The target is a DUF3562 domain-containing protein from Mycobacterium.

Target sequence: MVQVSEERLLADIERRLAGEFPRFAADDVGDLLRQEHARFRGSRIRDYVTLLAEKRARDELKRRLN

Starting antibody Fv, numbered sequentially along each chain: VH: QVQLQESGPGLVKPSETLSLTCTVSGGSVSNSEYAWGWIRQPPGKGLEWIGSIYRYEITPYNPSLKSRVTISVDTSKNQFSLKMNSMTAADTAVYYCARADVGLAGPDSTTILVFFDYWGQGTLVTVSS VL: QSALTQPPSVSGAPGQRVAISCTGSSANIGAGNSVHWYQQLPRTAPKLLIYGSNKRPSGVPDRFSGSQSGTSASLVITGLQPEDEADYFCQSLDSSPVQLVFGTGTKVTVL

In silico complex, binder last:
């Protein structure tokens, strides 16, 4: 929606992912999430960007546990 | 396997509010990888996306319907719902709930995909006095 | 209109090839957004047939294929069978305004 709303969503996602993957430092989870979100900086379509960033970050965290 | 089932009244009087519920089994409405959508089809006509919801609070709506549509989630019942105000005869349709998968494609994995991989069987809603 | 344009009908004999076009605009297919296809058998719910323009979900026969170029997409059915008689809808993501748009639908008739 708006940029302010995306930042709030990312903060909520970071808390959820950090709880889901307690073996990683919360700062590392946050950095990964922001890296994935930055991939969409130029996208005109904003409604799904935080969902995709979360999905990609989760997939990467799962890969690192293996 | 994820299954979706619509429930609600089949007949609504003009000007009243439609309220439909979709019950999800074999999966969770709380799964943040998916969105949960409502699509309708007037008899003999095509498909129209009404809106979707993900993470219980993000609700993209069809701009032409946005003013009278609310989509919500009840995680305790594993359900999501549609409310549509001010129903008219033009709103007579089969209403489907569906799960939306969201992904990426293209050379840099930057093309956004949104598609509906599981659908309910649909419920006819007739608006008549 | 926010719809993608499809021919109202196409037909073919059993064993033949049919193609269904899906024409959009610079705000959807022309922006590079993928096209998805749904099959709707009579009096049933739509079923995902192709996603990401050319990918088949598990259980969809390889005689169904999809492609995308420019502002258009195409669904091709080879080896047409009687059970392919259905309505087919394309769908994409529109960026102006941001919404999900379906095609107008194509009835495939098997002769």
């Amino acid at each position: 929606m708006v940029q302010v709303s995306e930042e709030r969503l990312l903060a909520d996602i970071e808390r959820r992912l950090a709880g889901e993957f307690p073996r990683f430092a919360a700062d590392d989870v946050g950095d990964l999430l922001r890296q994935e979100h930055a991939r969409f900086r130029g996208s005109r379509i904003r409604d799904y960007v935080t969902l995709l960033a979360e999905k990609r970050a989760r997939d990467e965290l799962k890969r690192r546990l293996n | 396997q994820v299954q979706l089932q619509e429930s609600g009244p089949g007949l609504v009087k003009p000007s009243e509010t439609l309220s439909l519920t979709c019950t999800v089994s074999g999966g969770s409405v709380s799964n943040s990888e998916y969105a949960w959508g409502w699509i309708r089809q007037p008899p003999g006509k095509g498909l129209e996306w009404i809106g979707s919801i993900y993470r219980y609070e993000i609700t993209p709506y069809n701009p032409s319907l946005k003013s009278r549509v609310t989509i919500s989630v009840d995680t305790s019942k594993n359900q999501f719902s549609l409310k549509m105000n001010s129903m008219t005869a033009a709103d007579t349709a089969v209403y489907y709930c569906a799960r939306a998968d969201v992904g990426l494609a293209g050379p840099d994995s930057t093309t956004i995909l949104v598609f509906f991989d599981y659908w309910g069987q649909g419920t006819l809603v007739t608006v008549s006095s | 209109q926010s719809a993608l344009t499809q021919p109202p009908s196409v037909s073919g004999a059993p064993g033949q090839r049919v193609a269904i076009s899906c024409t959009g605009s610079s705000a959807n297919i022309g922006a590079g957004n993928s096209v998805h296809w749904y099959q709707q058998l009579p009096r049933t719910a739509p079923k995902l047939l192709i996603y990401g323009s050319n990918k088949r979900p598990s259980g969809v026969p390889d005689r169904f294929s999809g492609s995308q170029s420019g502002t258009s997409a195409s669904l091709v059915i080879t080896g047409l069978q009687p059970e392919d008689e259905a309505d087919y809808f394309c769908q994409s993501l529109d960026s102006s305004p941001v919404q999900l748009v379906f095609g107008t639908g194509t009835k495939v008739t098997v002769l």

All structures and binding effects described here are computational predictions, not measurements.

Heavy-chain L104T, in CDR-H3, ranks higher than the starting design. Leucine lies against the target's Phe40, Leu52 and Arg56; threonine still touches the two nonpolar residues and hydrogen-bonds to Arg56. A side chain with both a methyl and a hydroxyl probably suits this border between nonpolar and charged surface. The variant becomes the baseline.

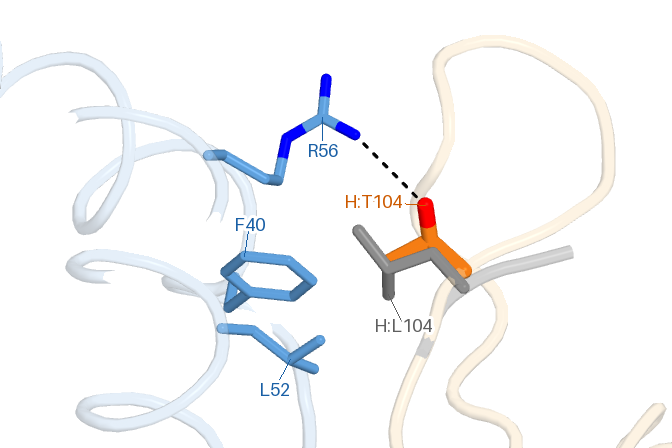
Heavy-chain L104T beside target Phe40, Leu52 and Arg56, with the old side chain gray, the new one orange and target residues blue. Here and below, any dashes link polar atoms that lie close in one sampled model; some don't hold up in repeat predictions, and the text doesn't count them.

Light-chain S95D, in CDR-L3, leaves the ranking about where it is. Serine rests against target Ile45, whereas aspartate only grazes it and finds no charged partner. Heavy-chain Tyr54 also loses its hydrogen bond to target Thr50, at no evident cost. Serine stays.

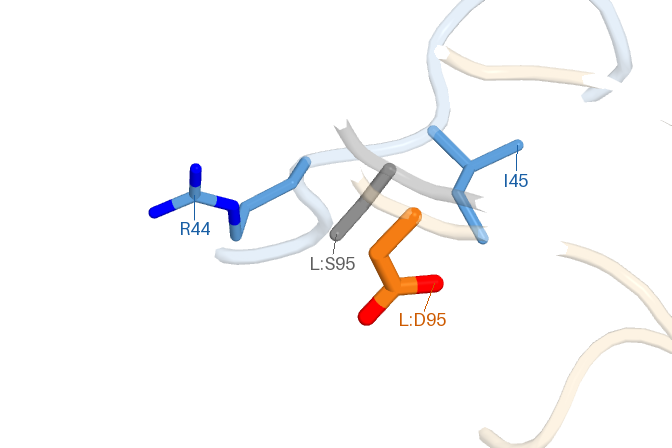
Light-chain S95D with target Arg44 and Ile45.

With heavy-chain T110M, in CDR-H3, the modelled interaction is essentially unchanged. The longer methionine settles against target Arg39 and Phe40, which threonine hardly reaches. However, heavy-chain Asp108 loses its backbone hydrogen bond to Arg39 and heavy-chain Ile112 leaves Phe40, so gains and losses may cancel. The replacement is dropped.

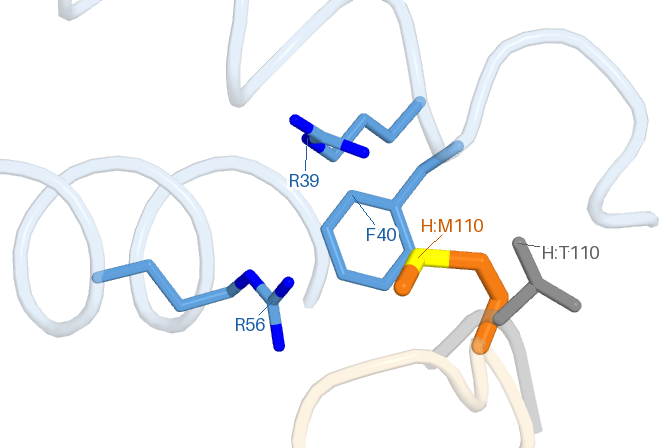
Heavy-chain T110M with target Arg39, Phe40 and Arg56.

Light-chain L100A ranks lower and is set aside. This CDR-L3 leucine only brushes target Tyr48, and alanine makes no lasting contact with the target. So small a loss hardly explains the result; leucine may also support the neighbouring antibody loops.

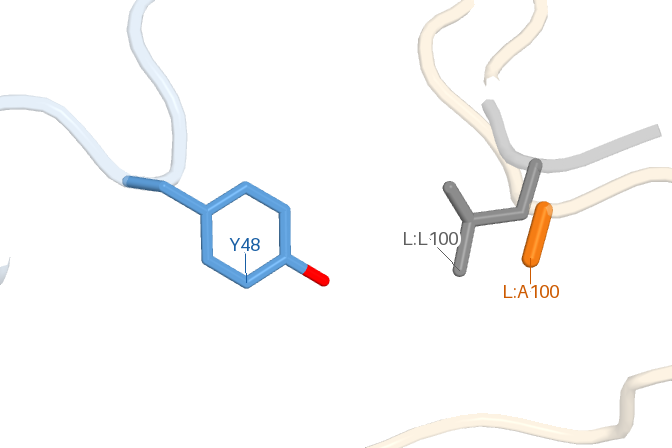
Light-chain L100A near target Tyr48.

The modelled interaction gets weaker with heavy-chain I112T, in CDR-H3. Isoleucine sits among the target's Phe40, Ile45 and Leu52, while threonine touches Tyr48 and Leu52. The hydrogen bonds from heavy-chain Thr104 and Asp108 to target Arg56 and Arg39 also disappear. A hydroxyl is probably a poor fit for this hydrophobic patch, and isoleucine is retained.

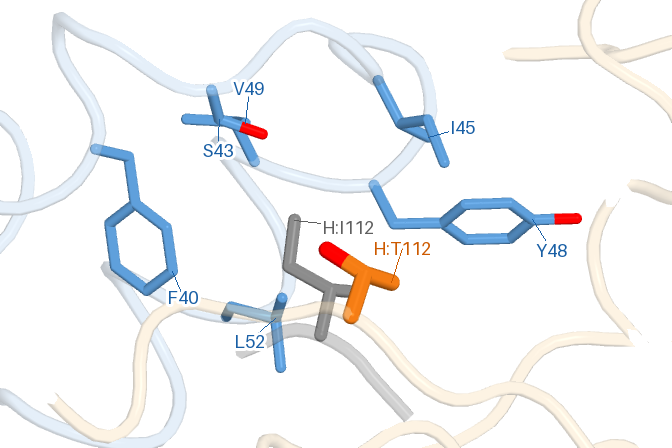
Heavy-chain I112T among target Phe40, Ile45, Tyr48 and Leu52.

Light-chain L100R ranks below the baseline. Where leucine makes only glancing contact, arginine lies against target Tyr48, hydrogen-bonds to it and forms a salt bridge with target Asp47. Meanwhile, heavy-chain Tyr54 loses its bond to target Thr50, and heavy-chain Pro60 leaves Tyr48. Since alanine also fares worse, this position seems to prefer a medium-sized hydrophobic residue, even over one offering new polar contacts. Leucine stays.

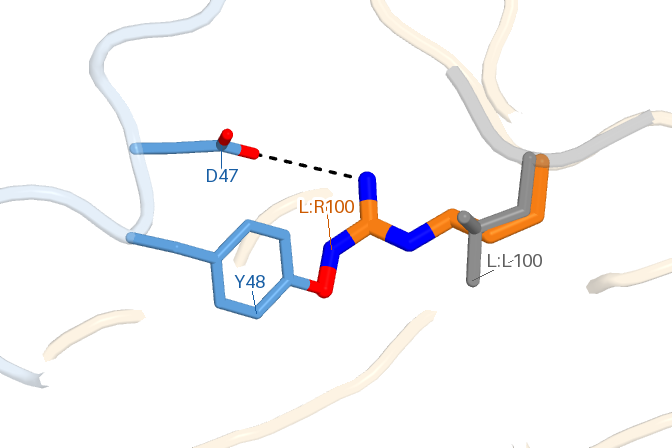
Light-chain L100R with target Asp47 and Tyr48.

Heavy-chain I112P ranks about level with the baseline. Proline keeps isoleucine's contacts with target Ile45 and Leu52 and exchanges Phe40 for Tyr48. Its nonpolar ring may be why it is tolerated where threonine is not, but it offers no advantage and is not adopted.

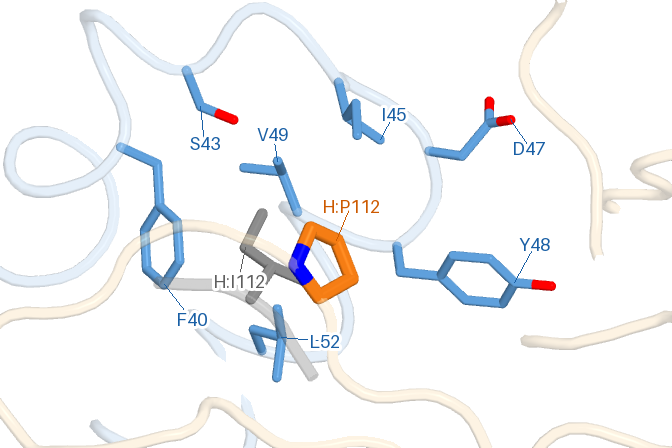
Heavy-chain I112P among target Phe40, Ile45, Tyr48 and Leu52.

With heavy-chain R55Q, in CDR-H2, the modelled interaction gets stronger. Arginine forms a salt bridge with target Glu54, but holds its positive charge close to the target's Arg16 and Arg58. Neutral glutamine hydrogen-bonds to Glu54 and to both the side chain and backbone of target Thr50, and fits against Thr50 and Leu51. Relief from repulsion, together with these bonds, plausibly outweighs the lost salt bridge. R55Q joins L104T in the baseline.

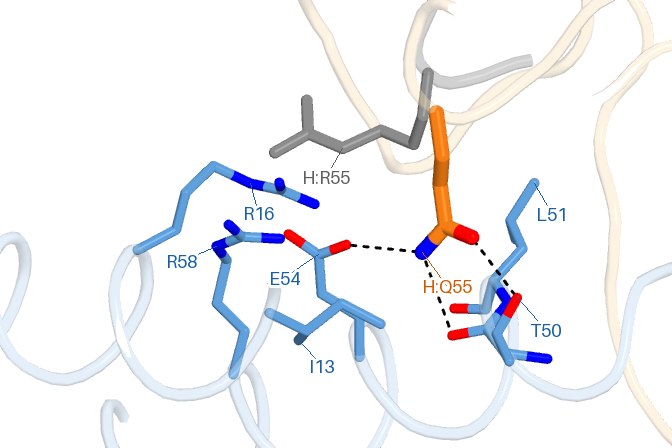
Heavy-chain R55Q with target Arg16, Thr50, Leu51, Glu54 and Arg58.

Next door, heavy-chain Y54R makes no real difference to the ranking. Tyrosine contacts target Tyr48 and Leu51 and hydrogen-bonds to the Tyr48 backbone. Arginine keeps the Leu51 contact but bonds to target Thr50 and the Asp47 backbone. Heavy-chain Gln55 gives up Thr50 and bonds to target Arg16, so the network appears rearranged without being improved. Tyrosine remains.

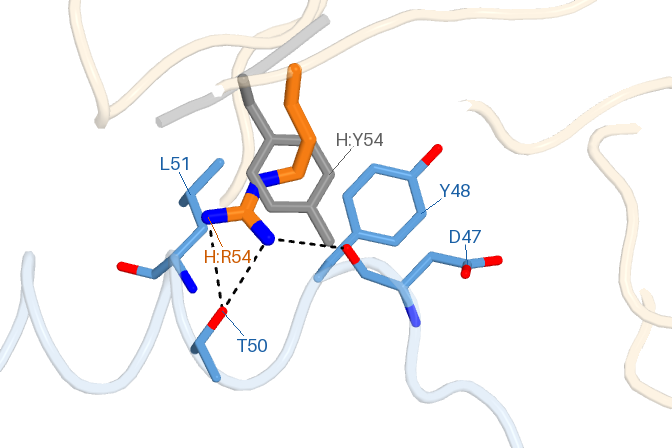
Heavy-chain Y54R with target Asp47, Tyr48, Thr50 and Leu51.

Heavy-chain S32T, in CDR-H1, ranks higher. Serine and threonine both hydrogen-bond to target Glu54, so the contacts do not explain the gain. Threonine's branched side chain may hold the hydroxyl in position more firmly. The baseline now carries heavy-chain S32T/R55Q/L104T.

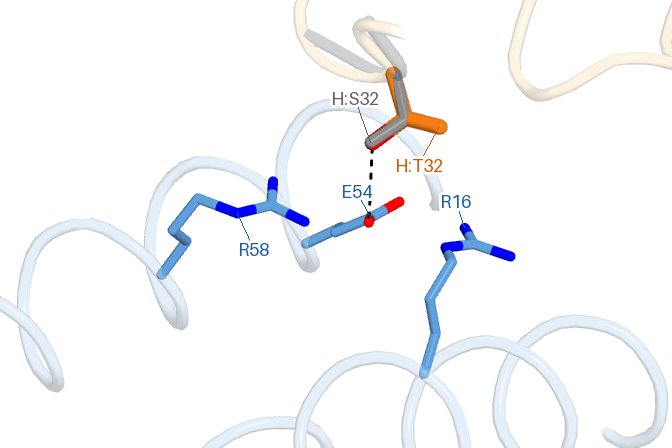
Heavy-chain S32T with target Arg16, Glu54 and Arg58.

The ranking holds steady with heavy-chain E33D, also in CDR-H1. Both acids lie against target Lys55 and form a salt bridge with target Arg58. The shorter aspartate avoids glutamate's close approach to the like-charged target Asp59, and heavy-chain Thr32 gains a hydrogen bond to Arg58, but neither change brings a clear benefit. Glutamate is kept.

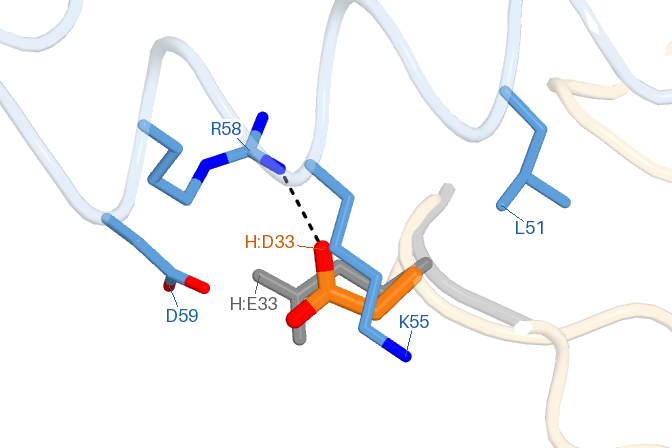
Heavy-chain E33D with target Lys55, Arg58 and Asp59.

Heavy-chain I112P, now made on the updated baseline, again ranks about the same. Here isoleucine and proline touch the same target residues, Ile45, Tyr48 and Leu52, and heavy-chain Thr110 gains a backbone hydrogen bond to target Ser43. Either nonpolar side chain seems to serve this patch, and isoleucine stays.

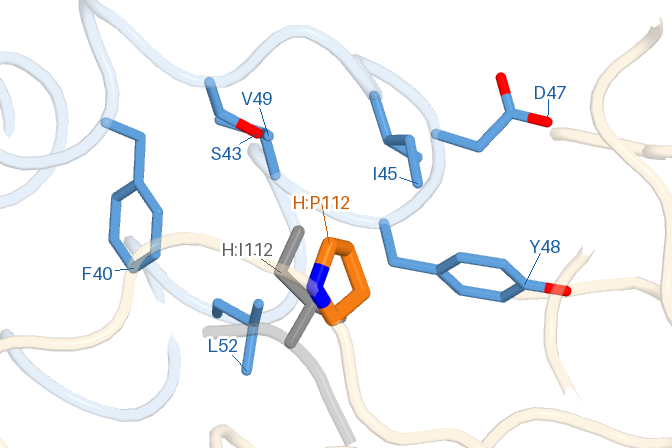
Heavy-chain I112P with target Ile45, Tyr48 and Leu52.

Heavy-chain I58F, in CDR-H2, weakens the modelled interaction. Both side chains rest against target Leu9, but with phenylalanine present, heavy-chain Tyr56 loses contact with target Arg16. The bulkier ring may shift the loop without adding useful hydrophobic contact. The variant is discarded.

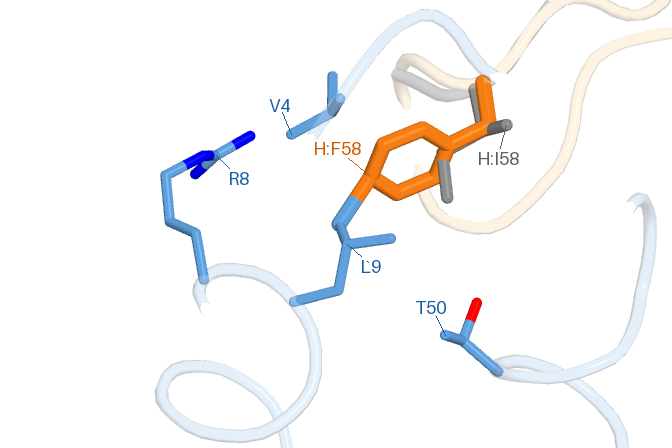
Heavy-chain I58F with target Val4, Arg8, Leu9 and Thr50.

Heavy-chain T110I ranks alongside the baseline. Threonine only skims target Arg39 and Phe40, while isoleucine sits against Phe40 and Ser43. As with methionine, added contact brings no gain, which suggests that this position contributes little. Threonine remains.

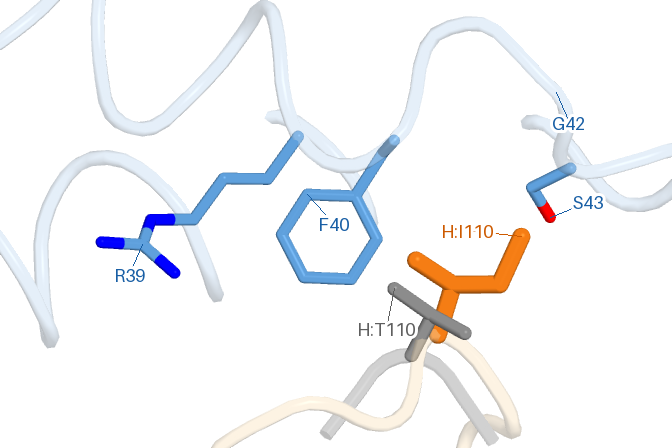
Heavy-chain T110I with target Arg39, Phe40 and Ser43.

Heavy-chain T32I ranks lower and is not kept. Isoleucine lies against target Glu54 and Arg58 but cannot make threonine's hydrogen bond to Glu54, and heavy-chain Tyr56 loses contact with target Arg16. Both side chains are branched, so branching alone seems insufficient: this charged surface probably needs the hydroxyl too.

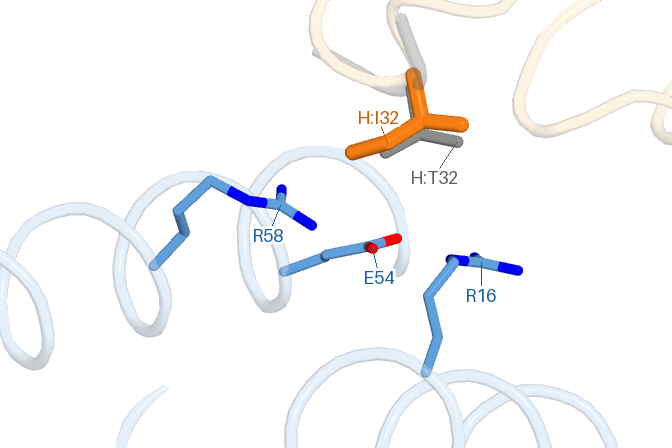
Heavy-chain T32I with target Arg16, Glu54 and Arg58.

The best design overall carries heavy-chain S32T/R55Q/L104T and the original light chain. It ranks far higher than the starting design, and its interface is predicted with confidence.

Final sequence: VH: QVQLQESGPGLVKPSETLSLTCTVSGGSVSNTEYAWGWIRQPPGKGLEWIGSIYQYEITPYNPSLKSRVTISVDTSKNQFSLKMNSMTAADTAVYYCARADVGTAGPDSTTILVFFDYWGQGTLVTVSS VL: QSALTQPPSVSGAPGQRVAISCTGSSANIGAGNSVHWYQQLPRTAPKLLIYGSNKRPSGVPDRFSGSQSGTSASLVITGLQPEDEADYFCQSLDSSPVQLVFGTGTKVTVL

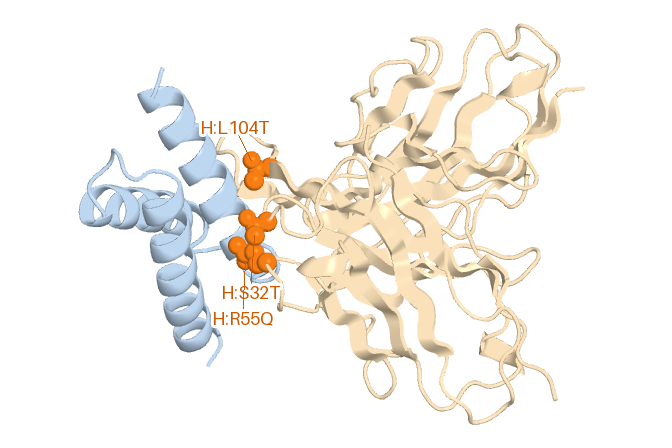
The final complex, with the target pale blue, the antibody pale orange and the side chains that differ from the start as orange spheres.

The predictions favor a binder that covers the target's hydrophobic patch of Phe40, Ile45, Tyr48, Leu51 and Leu52 with mostly nonpolar side chains. Heavy-chain Tyr54, Val102, Ile112 and Val114 do this, helped by light-chain Leu93 and Val98, although only Tyr54 and Ile112 are varied here. Heavy-chain position 112 accepts isoleucine or proline. At the edge of the patch, heavy-chain position 104 does better with threonine than leucine, although its hydrogen bond to target Arg56 is absent from the final model.

Around target Glu54, which is flanked by arginines, the predictions favor neutral hydrogen-bonding residues: threonine at heavy-chain position 32 and glutamine at 55. Acidic side chains meet the nearby positive charges, with heavy-chain Asp101 pairing with target Lys55, and either glutamate or aspartate at heavy-chain 33 pairing with target Arg58.

The predictions argue against arginine at heavy-chain 55, removing the hydroxyl at heavy-chain 32, adding one at heavy-chain 112, or placing a bulky ring at heavy-chain 58. Light-chain Leu100 is best left in place despite its minimal contact with the target. Extra contacts alone are a poor guide, since they bring no predicted gain at heavy-chain 110 and accompany a lower ranking at light-chain 100.